# Side chains at a shared sheet: a minibinder for a Pseudomonas antitoxin

Our starting design is a 91-residue minibinder that sits around an exposed strand of its target, an AbiEi family antitoxin domain-containing protein from a Pseudomonas type IV toxin-antitoxin system. Every structure and binding effect here is computed rather than measured.

Target sequence: MSKLPLKAKVVLCGKSPFDLESPEFNTETTDEALRAFGLEWVDADGDLGRIVFSIPERALLELCDGVSDASLVYEVDALMQGADTLRPQRVSMLLQHCTSIKAKRLFLALAERHKHAWLAHVSLDGVYLGKGKRCLVPGGHLNPTYQITLPADLDEHLG

Starting design: MVLPPFYSIGGRLTARAILVVPREYLDELREVVPEEDLEERGDYVLIPTEVEFDPRRGELRARFGDVSFLIEPERIDPEDGEIIARLTRVN

Computed backbone of the complex, before any changes:
């Protein structure tokens, strides 16, 4: 089997849905500030340097913001199903700084759907969820609490 | 500005990405990438993918079905979230 290298550009997807003026833009950002905004890191060898990544609470909101069709809803729903240990204080802080109404509504609707215990301890103080219904995908059923439609066949994809 | 494109769910560090590959590799890519995931754009082919970082090996990888490529960065533009790299099939 040939191992001939392919030359490529890898474009990492996703913009942050958070209005944190914050560690992502500040070259002098401290480790404490990164963690306060739901970011952690590992040091990589060589030219990669530090790989910064989102904690699960932040990551799920970022993934919800990126949803554009039903297949992505199924993927995020499966991840939310397994997210039974999220820390409600972290979730509350991130919701307060999240500017994407879609991301917030979808996140909360999926968490409610899976009946996660941590959800009861999340504060929505200072969290703007917008007005009116949001239709995320065609042909779904409404989550009445958060006024966003989910795919009607969502249970069929949990597998 | 650089967003943190990786996330840790289930103990794996992954990121959603698009590979931008010169069209000259299209025939080779068709052997491992489903046709519906190959979007031809002029001199390039765009391929949605997920990349995984292995912190123990310090390696980035992309997987298409059972085939994996090692991503060897040559230049990183953190502001745009872009990595110029060489991809080598490892299995």
């Amino acid at each position: 089997m040939s191992k001939l290298p392919l030359k490529a550009k890898v474009v990492l997807c996703g913009k942050s849905p958070f209005d944190l003026e914050s560690p992502e833009f500040n070259t002098e950002t401290t480790d404490e500030a990164l963690r306060a905004f739901g970011l952690e890191w590992v040091d990589a060898d060589g030219d990669l340097g530090r790989i910064v990544f989102s904690i699960p609470e932040r990551a799920l909101l970022e993934l919800c913001d990126g949803v554009s069709d039903a297949s992505l809803v199924y993927e995020v729903d499966a991840l939310m199903q397994g997210a039974d240990t999220l820390r409600p204080q972290r979730v509350s802080m991130l919701l307060q700084h999240c500017t994407s109404i879609k991301a917030k509504r979808l996140f909360l609707a999926l968490a409610e759907r899976h009946k996660h215990a941590w959800l009861a301890h999340v504060s929505l103080d200072g969290v703007y969820l917008g007005k009116g219904k949001r239709c995320l995908v065609p042909g779904g059923h409404l989550n009445p609490t958060y006024q966003i439609t989910l795919p009607a066949d969502l249970d069929e994809h949990l597998g | 500005m650089v967003l943190p494109p990786f996330y840790s769910i289930g103990g794996r560090l992954t990121a959603r990405a698009i590979l931008v590959v010169p069209r000259e590799y299209l025939d080779e890519l068709r052997e491992v990438v489903p046709e519906e995931d190959l979007e031809e754009r002029g001199d390039y082919v765009l391929i949605p993918t997920e990349v995984e970082f292995d912190p123990r090996r310090g390696e980035l990888r992309a997987r298409f079905g059972d085939v994996s490529f090692l991503i060897e960065p040559e230049r990183i533009d953190p502001e745009d979230g872009e990595i110029i790299a060489r991809l080598t099939r490892v299995n």

The target's stretch from Leu6 to Cys13 runs between binder strands 2 and 7, forming backbone hydrogen bonds with both. Nearby, binder Phe6 and Ser8 pair with target Ser54, while Tyr7 and Ile9 lean against a helical patch that includes target Ala59 and Leu63. Each step mutates the best design so far, the parent sequence, and is compared with it.

## 1. M1K and I71A

Are M1K and I71A together likely to harm binding?

Result: Yes, likely harmful. Binder Met1, in a loop, has no stable contact to lose, whereas Ile71 in strand 6 rests against target Val10. The variant cannot be placed confidently on the target. Alanine may leave Val10 poorly covered, though the mutations are not tested separately. The parent sequence stays.

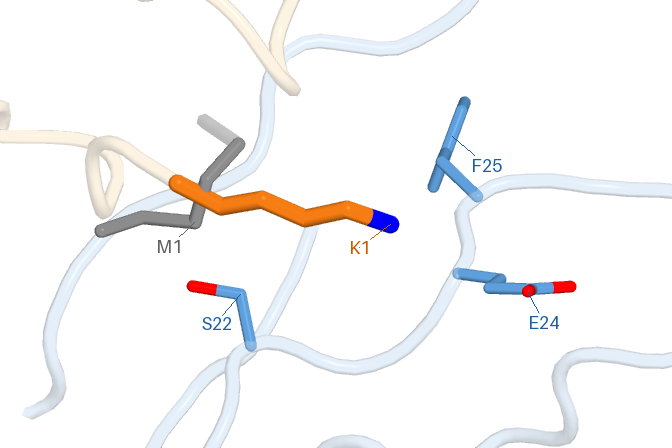
M1K near target Ser22, Glu24 and Phe25, with the old side chain gray, the new one orange and target residues blue. Dashes in these pictures mark polar contacts in a single prediction; the discussion ignores those that don't recur across predictions.

## 2. R16Q

Does R16Q gain or lose affinity relative to the parent sequence?

Result: Neither, by prediction. In binder strand 2, Arg16 touches target Leu63 and forms a salt bridge with Glu75. Glutamine gives up both but keeps the backbone hydrogen bond to target Cys13, and binder Pro5 picks up target Val52. The salt bridge appears dispensable. The mutation is not kept.

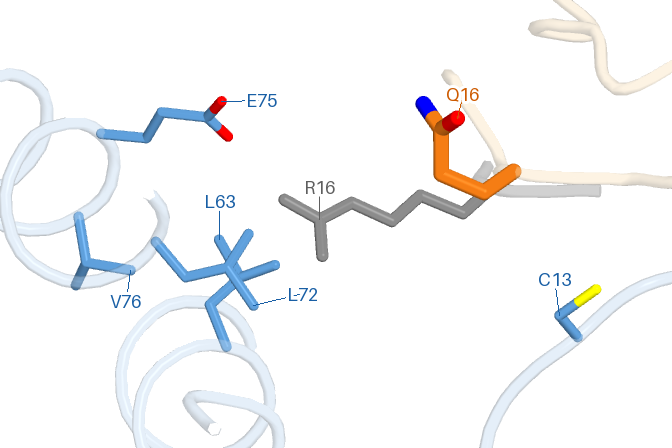
R16Q with target Cys13, Leu63 and Glu75.

## 3. Y7R

Does the Y7R variant hold the target more tightly?

Result: Seemingly yes, with a large predicted gain. Tyr7 in binder strand 1 lies against target Ala59 and Leu63. Arginine preserves that packing and adds a salt bridge to target Glu62, probably because it combines a hydrocarbon stem with a positive tip. Elsewhere, binder Glu74 pairs with target Lys7, and binder Ile76 meets target Asp47. This becomes the parent sequence.

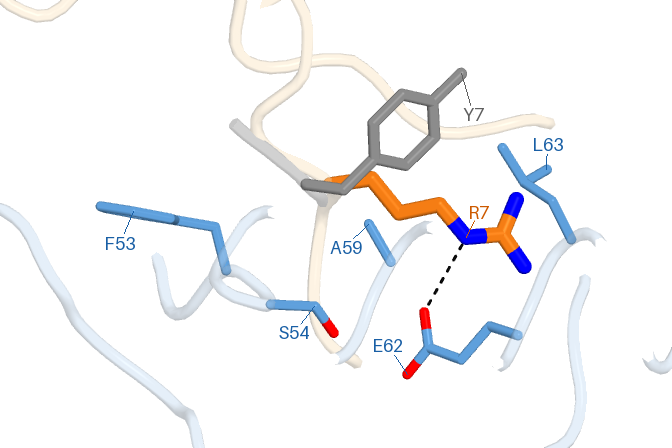
Y7R with target Ala59, Glu62 and Leu63.

## 4. A85M

Good or bad for binding: A85M?

Result: Predicted to be very bad. Ala85 in binder strand 7 makes a backbone hydrogen bond to target Ala8. With methionine, no reliable binding arrangement emerges. A larger side chain may not fit where the strands meet, so alanine stays.

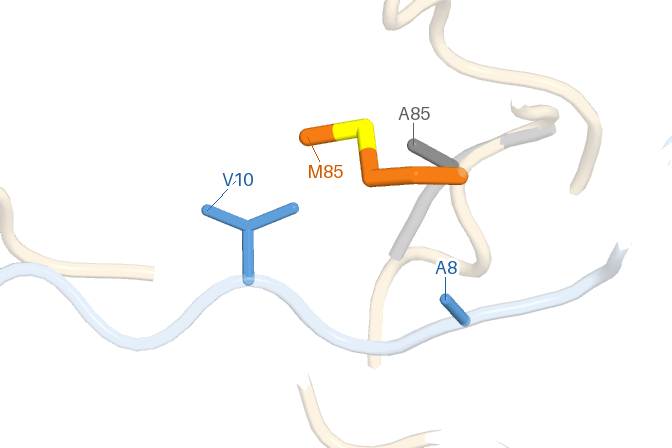
A85M beside target Ala8 and Val10, with the variant laid onto the earlier design's pose.

## 5. L19F and E82V

Are L19F and E82V likely to hurt binding?

Result: No, likely neutral. In binder strand 2, Phe19 covers target Val10 as leucine does. In strand 7, Val82 still touches target Lys9 but loses glutamate's salt bridge to it and the contact with Val11. Binder Val21 gains target Leu6. These changes may be minor or may cancel out, and neither mutation is kept.

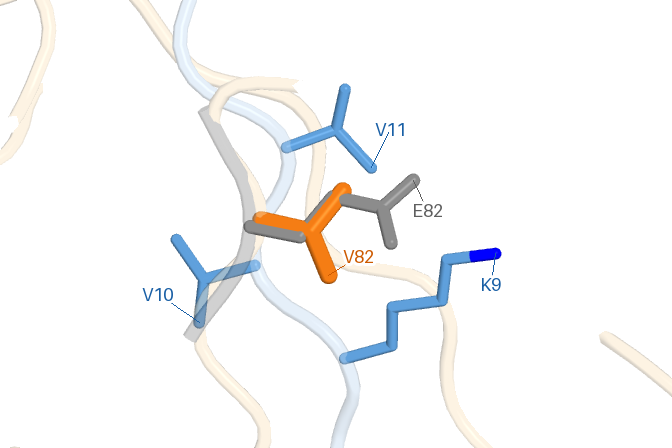
E82V with target Lys9, Val10 and Val11.

## 6. R16F and F53G

Is affinity gained or lost with R16F and F53G?

Result: A large loss is predicted. In the parent sequence, binder Arg16 bonds to the backbone of target Cys13, and the binder's Phe53 in strand 4 sits against target Val42, Ala44 and Ile51. The variant has no dependable placement. Glycine removes an entire hydrophobic ring, a plausible cause, but phenylalanine at 16 could also be responsible. Both are dropped.

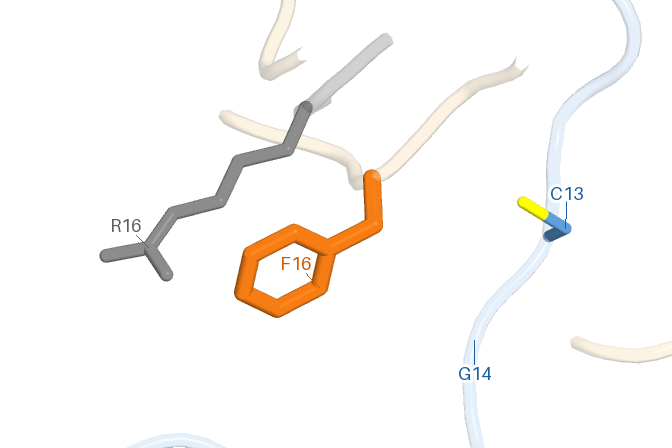
R16F beside target Cys13 and Gly14.

## 7. A17L

Does A17L give a tighter grip?

Result: Seemingly not; the predicted grip loosens greatly. Ala17 in binder strand 2 nestles against target Leu12, but leucine only grazes target Lys9 and Val11. The binder shifts: Ile18 now bonds to the backbone of target Lys9, and binder Leu3 and Pro4 leave target Leu12. The extra bulk probably disturbs the strand alignment. Alanine stays.

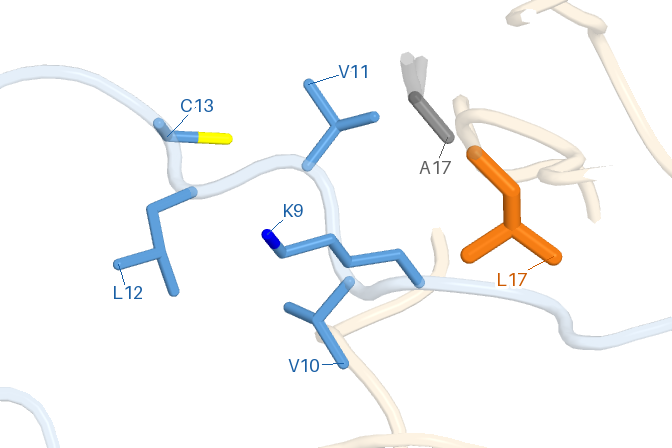
A17L with target Lys9, Val11 and Leu12.

## 8. A17M and V51A

Good or bad for binding: A17M with V51A?

Result: Bad, by prediction. Met17 keeps alanine's contact with target Leu12 and also reaches Val10, while shortening binder Val51 in strand 4 ends its faint contact with both. Binder Ile83 gains target Leu12, but binder Leu3, Pro5 and Leu60 each lose a contact. Crowding at 17 would fit this step and the previous one, although V51A may contribute. Neither is kept.

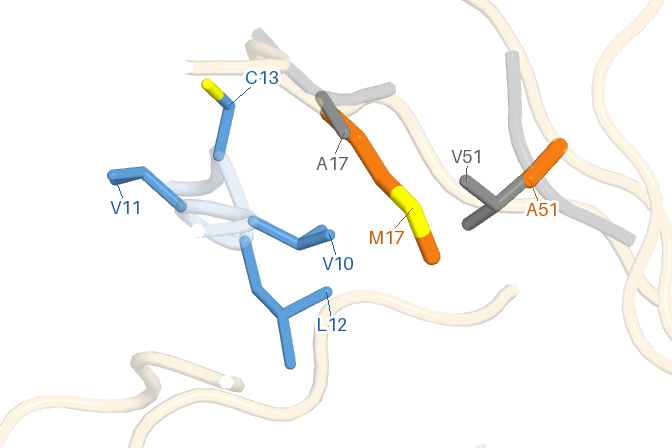
A17M and V51A with target Val10 and Leu12.

## 9. L13R and I84L

Are L13R and I84L likely to be harmful to binding?

Result: Yes, likely harmful. In binder strand 2, Arg13 touches target Phe53 as leucine does, but brings charge to a hydrophobic spot. In strand 7, Leu84 loses isoleucine's packing against target Lys9 and only brushes Ala8. Either could explain the decline, which comes despite new contacts from binder Ile9 and Val21. The parent sequence stays.

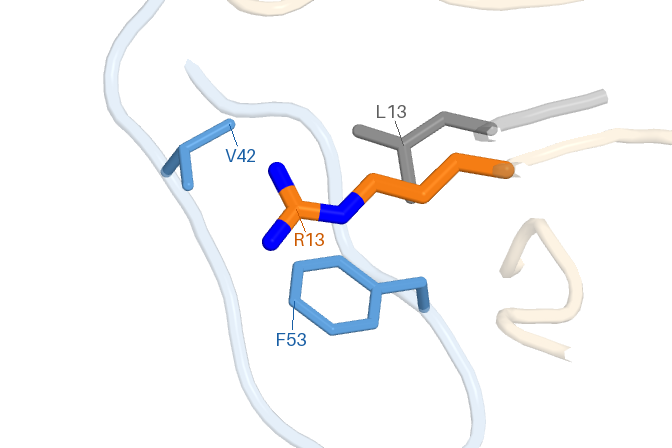
L13R with target Val42 and Phe53.

## 10. S8F

Does S8F gain or lose affinity?

Result: It gains predicted affinity. Ser8 in binder strand 1 touches target Phe53 and bonds to the backbone of Ser54. Phenylalanine keeps both and extends to target Pro56, while binder Ile9 trades target Ala59 for Pro56. Aromatic rings pack well against proline, so better coverage of this nonpolar surface is a likely reason. This becomes the parent sequence.

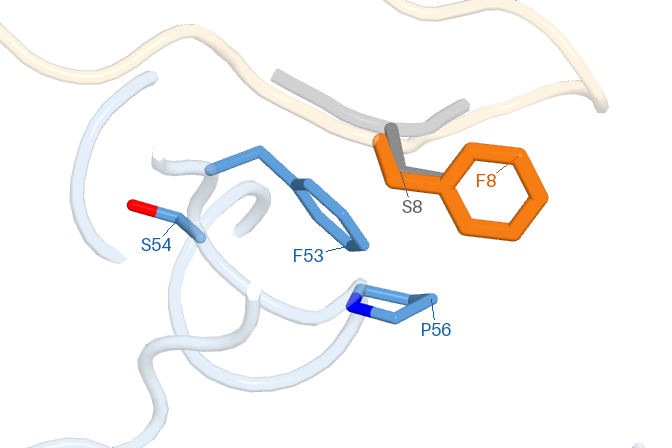
S8F with target Phe53, Ser54 and Pro56.

## 11. P5G and L13I

Does the variant with P5G and L13I hold on more tightly?

Result: Seemingly yes, as modelled. Pro5, in the binder's opening loop, touches target Glu24, Leu39 and Val52, whereas glycine just skims Cys13. Ile13 retains leucine's contact with target Phe53. Binder Val2 takes up target Val52, but other contacts vanish, including Phe6's backbone bond to that residue and the salt bridge from binder Glu74 to target Lys7. The contacts do not explain the gain, and neither mutation can be credited alone. Both enter the parent sequence.

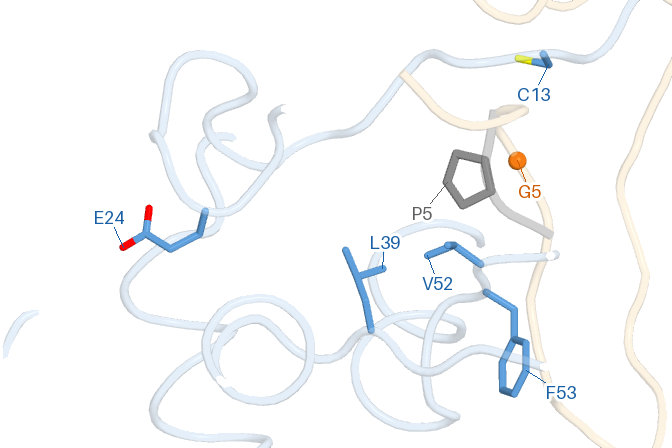
P5G with target Cys13, Glu24, Leu39 and Val52.

## 12. I83V

Good or bad for binding: I83V?

Result: Neither good nor bad, by prediction. Position 83 in binder strand 7 bonds to target Val10 through the backbone with either residue. Both are beta-branched and suit strands, so the missing carbon seems unimportant. Isoleucine stays.

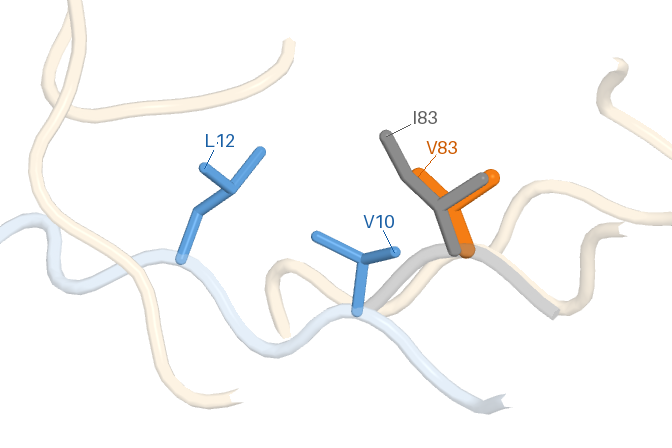
I83V with target Val10 and Leu12.

## 13. R7K

Is R7K likely to harm binding?

Result: No, likely neutral. Lysine reproduces arginine's packing against target Ala59 and Leu63 and its salt bridge to Glu62. This suggests that the site favors a long, positive side chain, with little preference between the two. Arginine stays.

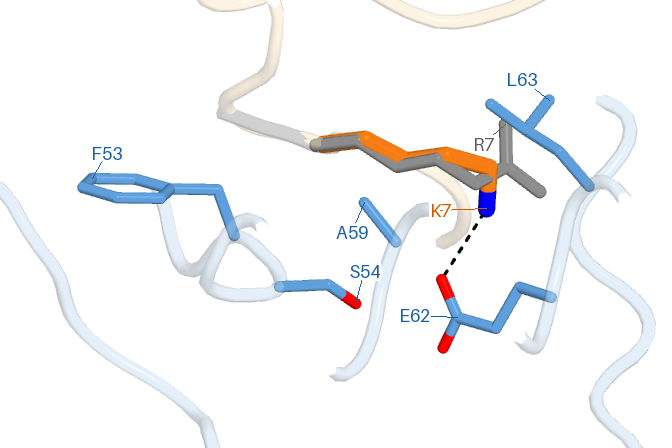
R7K with target Ala59, Glu62 and Leu63.

## 14. I18V

Is affinity gained or lost with I18V?

Result: Neither gain nor loss is predicted. In binder strand 2, valine maintains isoleucine's backbone hydrogen bond to target Val11. That bond needs no particular side chain, which may explain the tolerance. The parent sequence is unchanged.

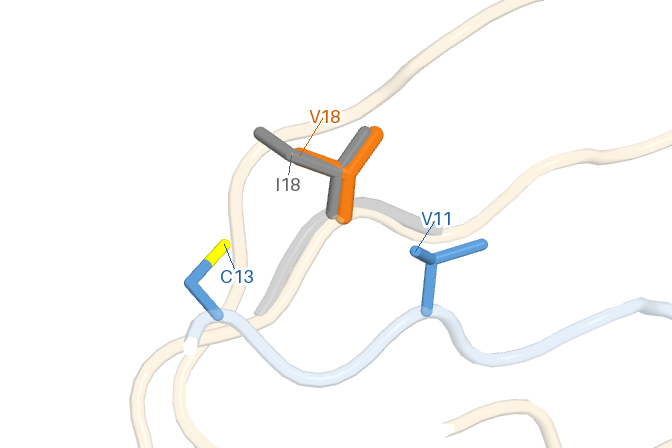
I18V with target Val11 and Cys13.

## 15. R7Y and I18L

Do R7Y and I18L tighten the grip?

Result: Seemingly not; the predicted grip loosens. Tyr7 still lies against target Ala59 and Leu63 but cannot form the salt bridge to Glu62. Leu18 keeps the backbone bond to target Val11, and binder Phe6, Ile9 and Arg16 gain packing. Given steps 3 and 13, the lost charge is the likelier cause, though I18L is not tested alone. Both are dropped.

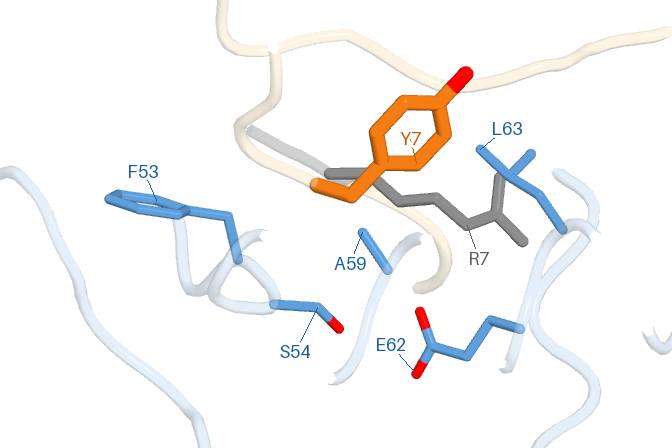
R7Y with target Ala59, Glu62 and Leu63.

## 16. A85V and L87I

Good or bad for binding: A85V with L87I?

Result: Very bad, by prediction. Both strand 7 residues keep their backbone bonds. Val85 adds packing against target Ala8 and Val10, and Ile87 touches target Leu6 as well as Ala8. Elsewhere, binder Glu74 and Glu82 regain contacts, while Arg16 loses target Glu75 and Ile76 loses target Asp47. As in step 4, position 85 may lack room, but L87I could share the blame. Neither is kept.

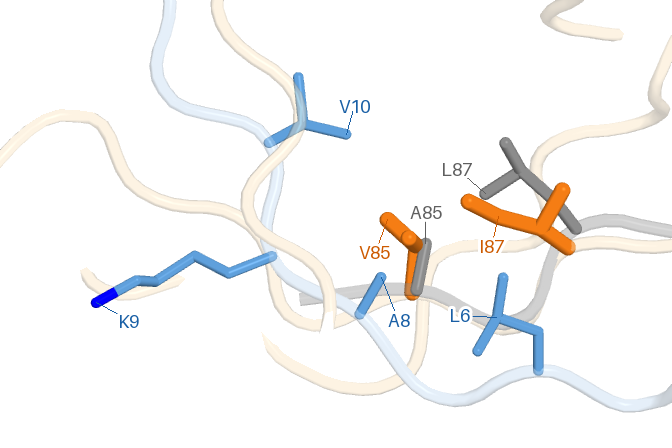
L87I and A85V with target Leu6, Ala8 and Val10.

## What this target wants

The best design comes from step 11 and carries P5G, Y7R, S8F and L13I. It is predicted to bind far better than the start, with a confidently modelled interface.

Final design: MVLPGFRFIGGRITARAILVVPREYLDELREVVPEEDLEERGDYVLIPTEVEFDPRRGELRARFGDVSFLIEPERIDPEDGEIIARLTRVN

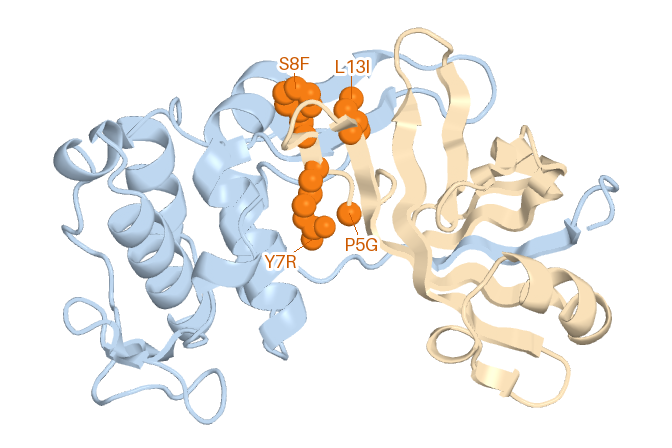
The final complex, with the target pale blue, the binder pale orange and side chains that differ from the start as orange spheres.

The predictions favor keeping binder strands 2 and 7 paired with target Leu6 to Cys13, with small alanines at binder positions 17 and 85. Every variant that enlarges either fares worse, even when it adds contacts. Valine can stand in for isoleucine at 18 or 83, and the salt bridges from 16 and 82 appear optional.

The clearest gains come in strand 1. Position 7 favors arginine or lysine, lying across target Ala59 and Leu63 to reach Glu62, and position 8 favors phenylalanine over serine against target Phe53 and Pro56.

Evidence from paired mutations is less certain, but it favors Gly5 together with Ile13, and hydrophobic bulk at binder 71 and 53, facing target Val10 and the patch of Val42, Ala44 and Ile51 respectively. Overall, the predictions argue against stripping those side chains, removing the positive charge at 7 or crowding the paired strands.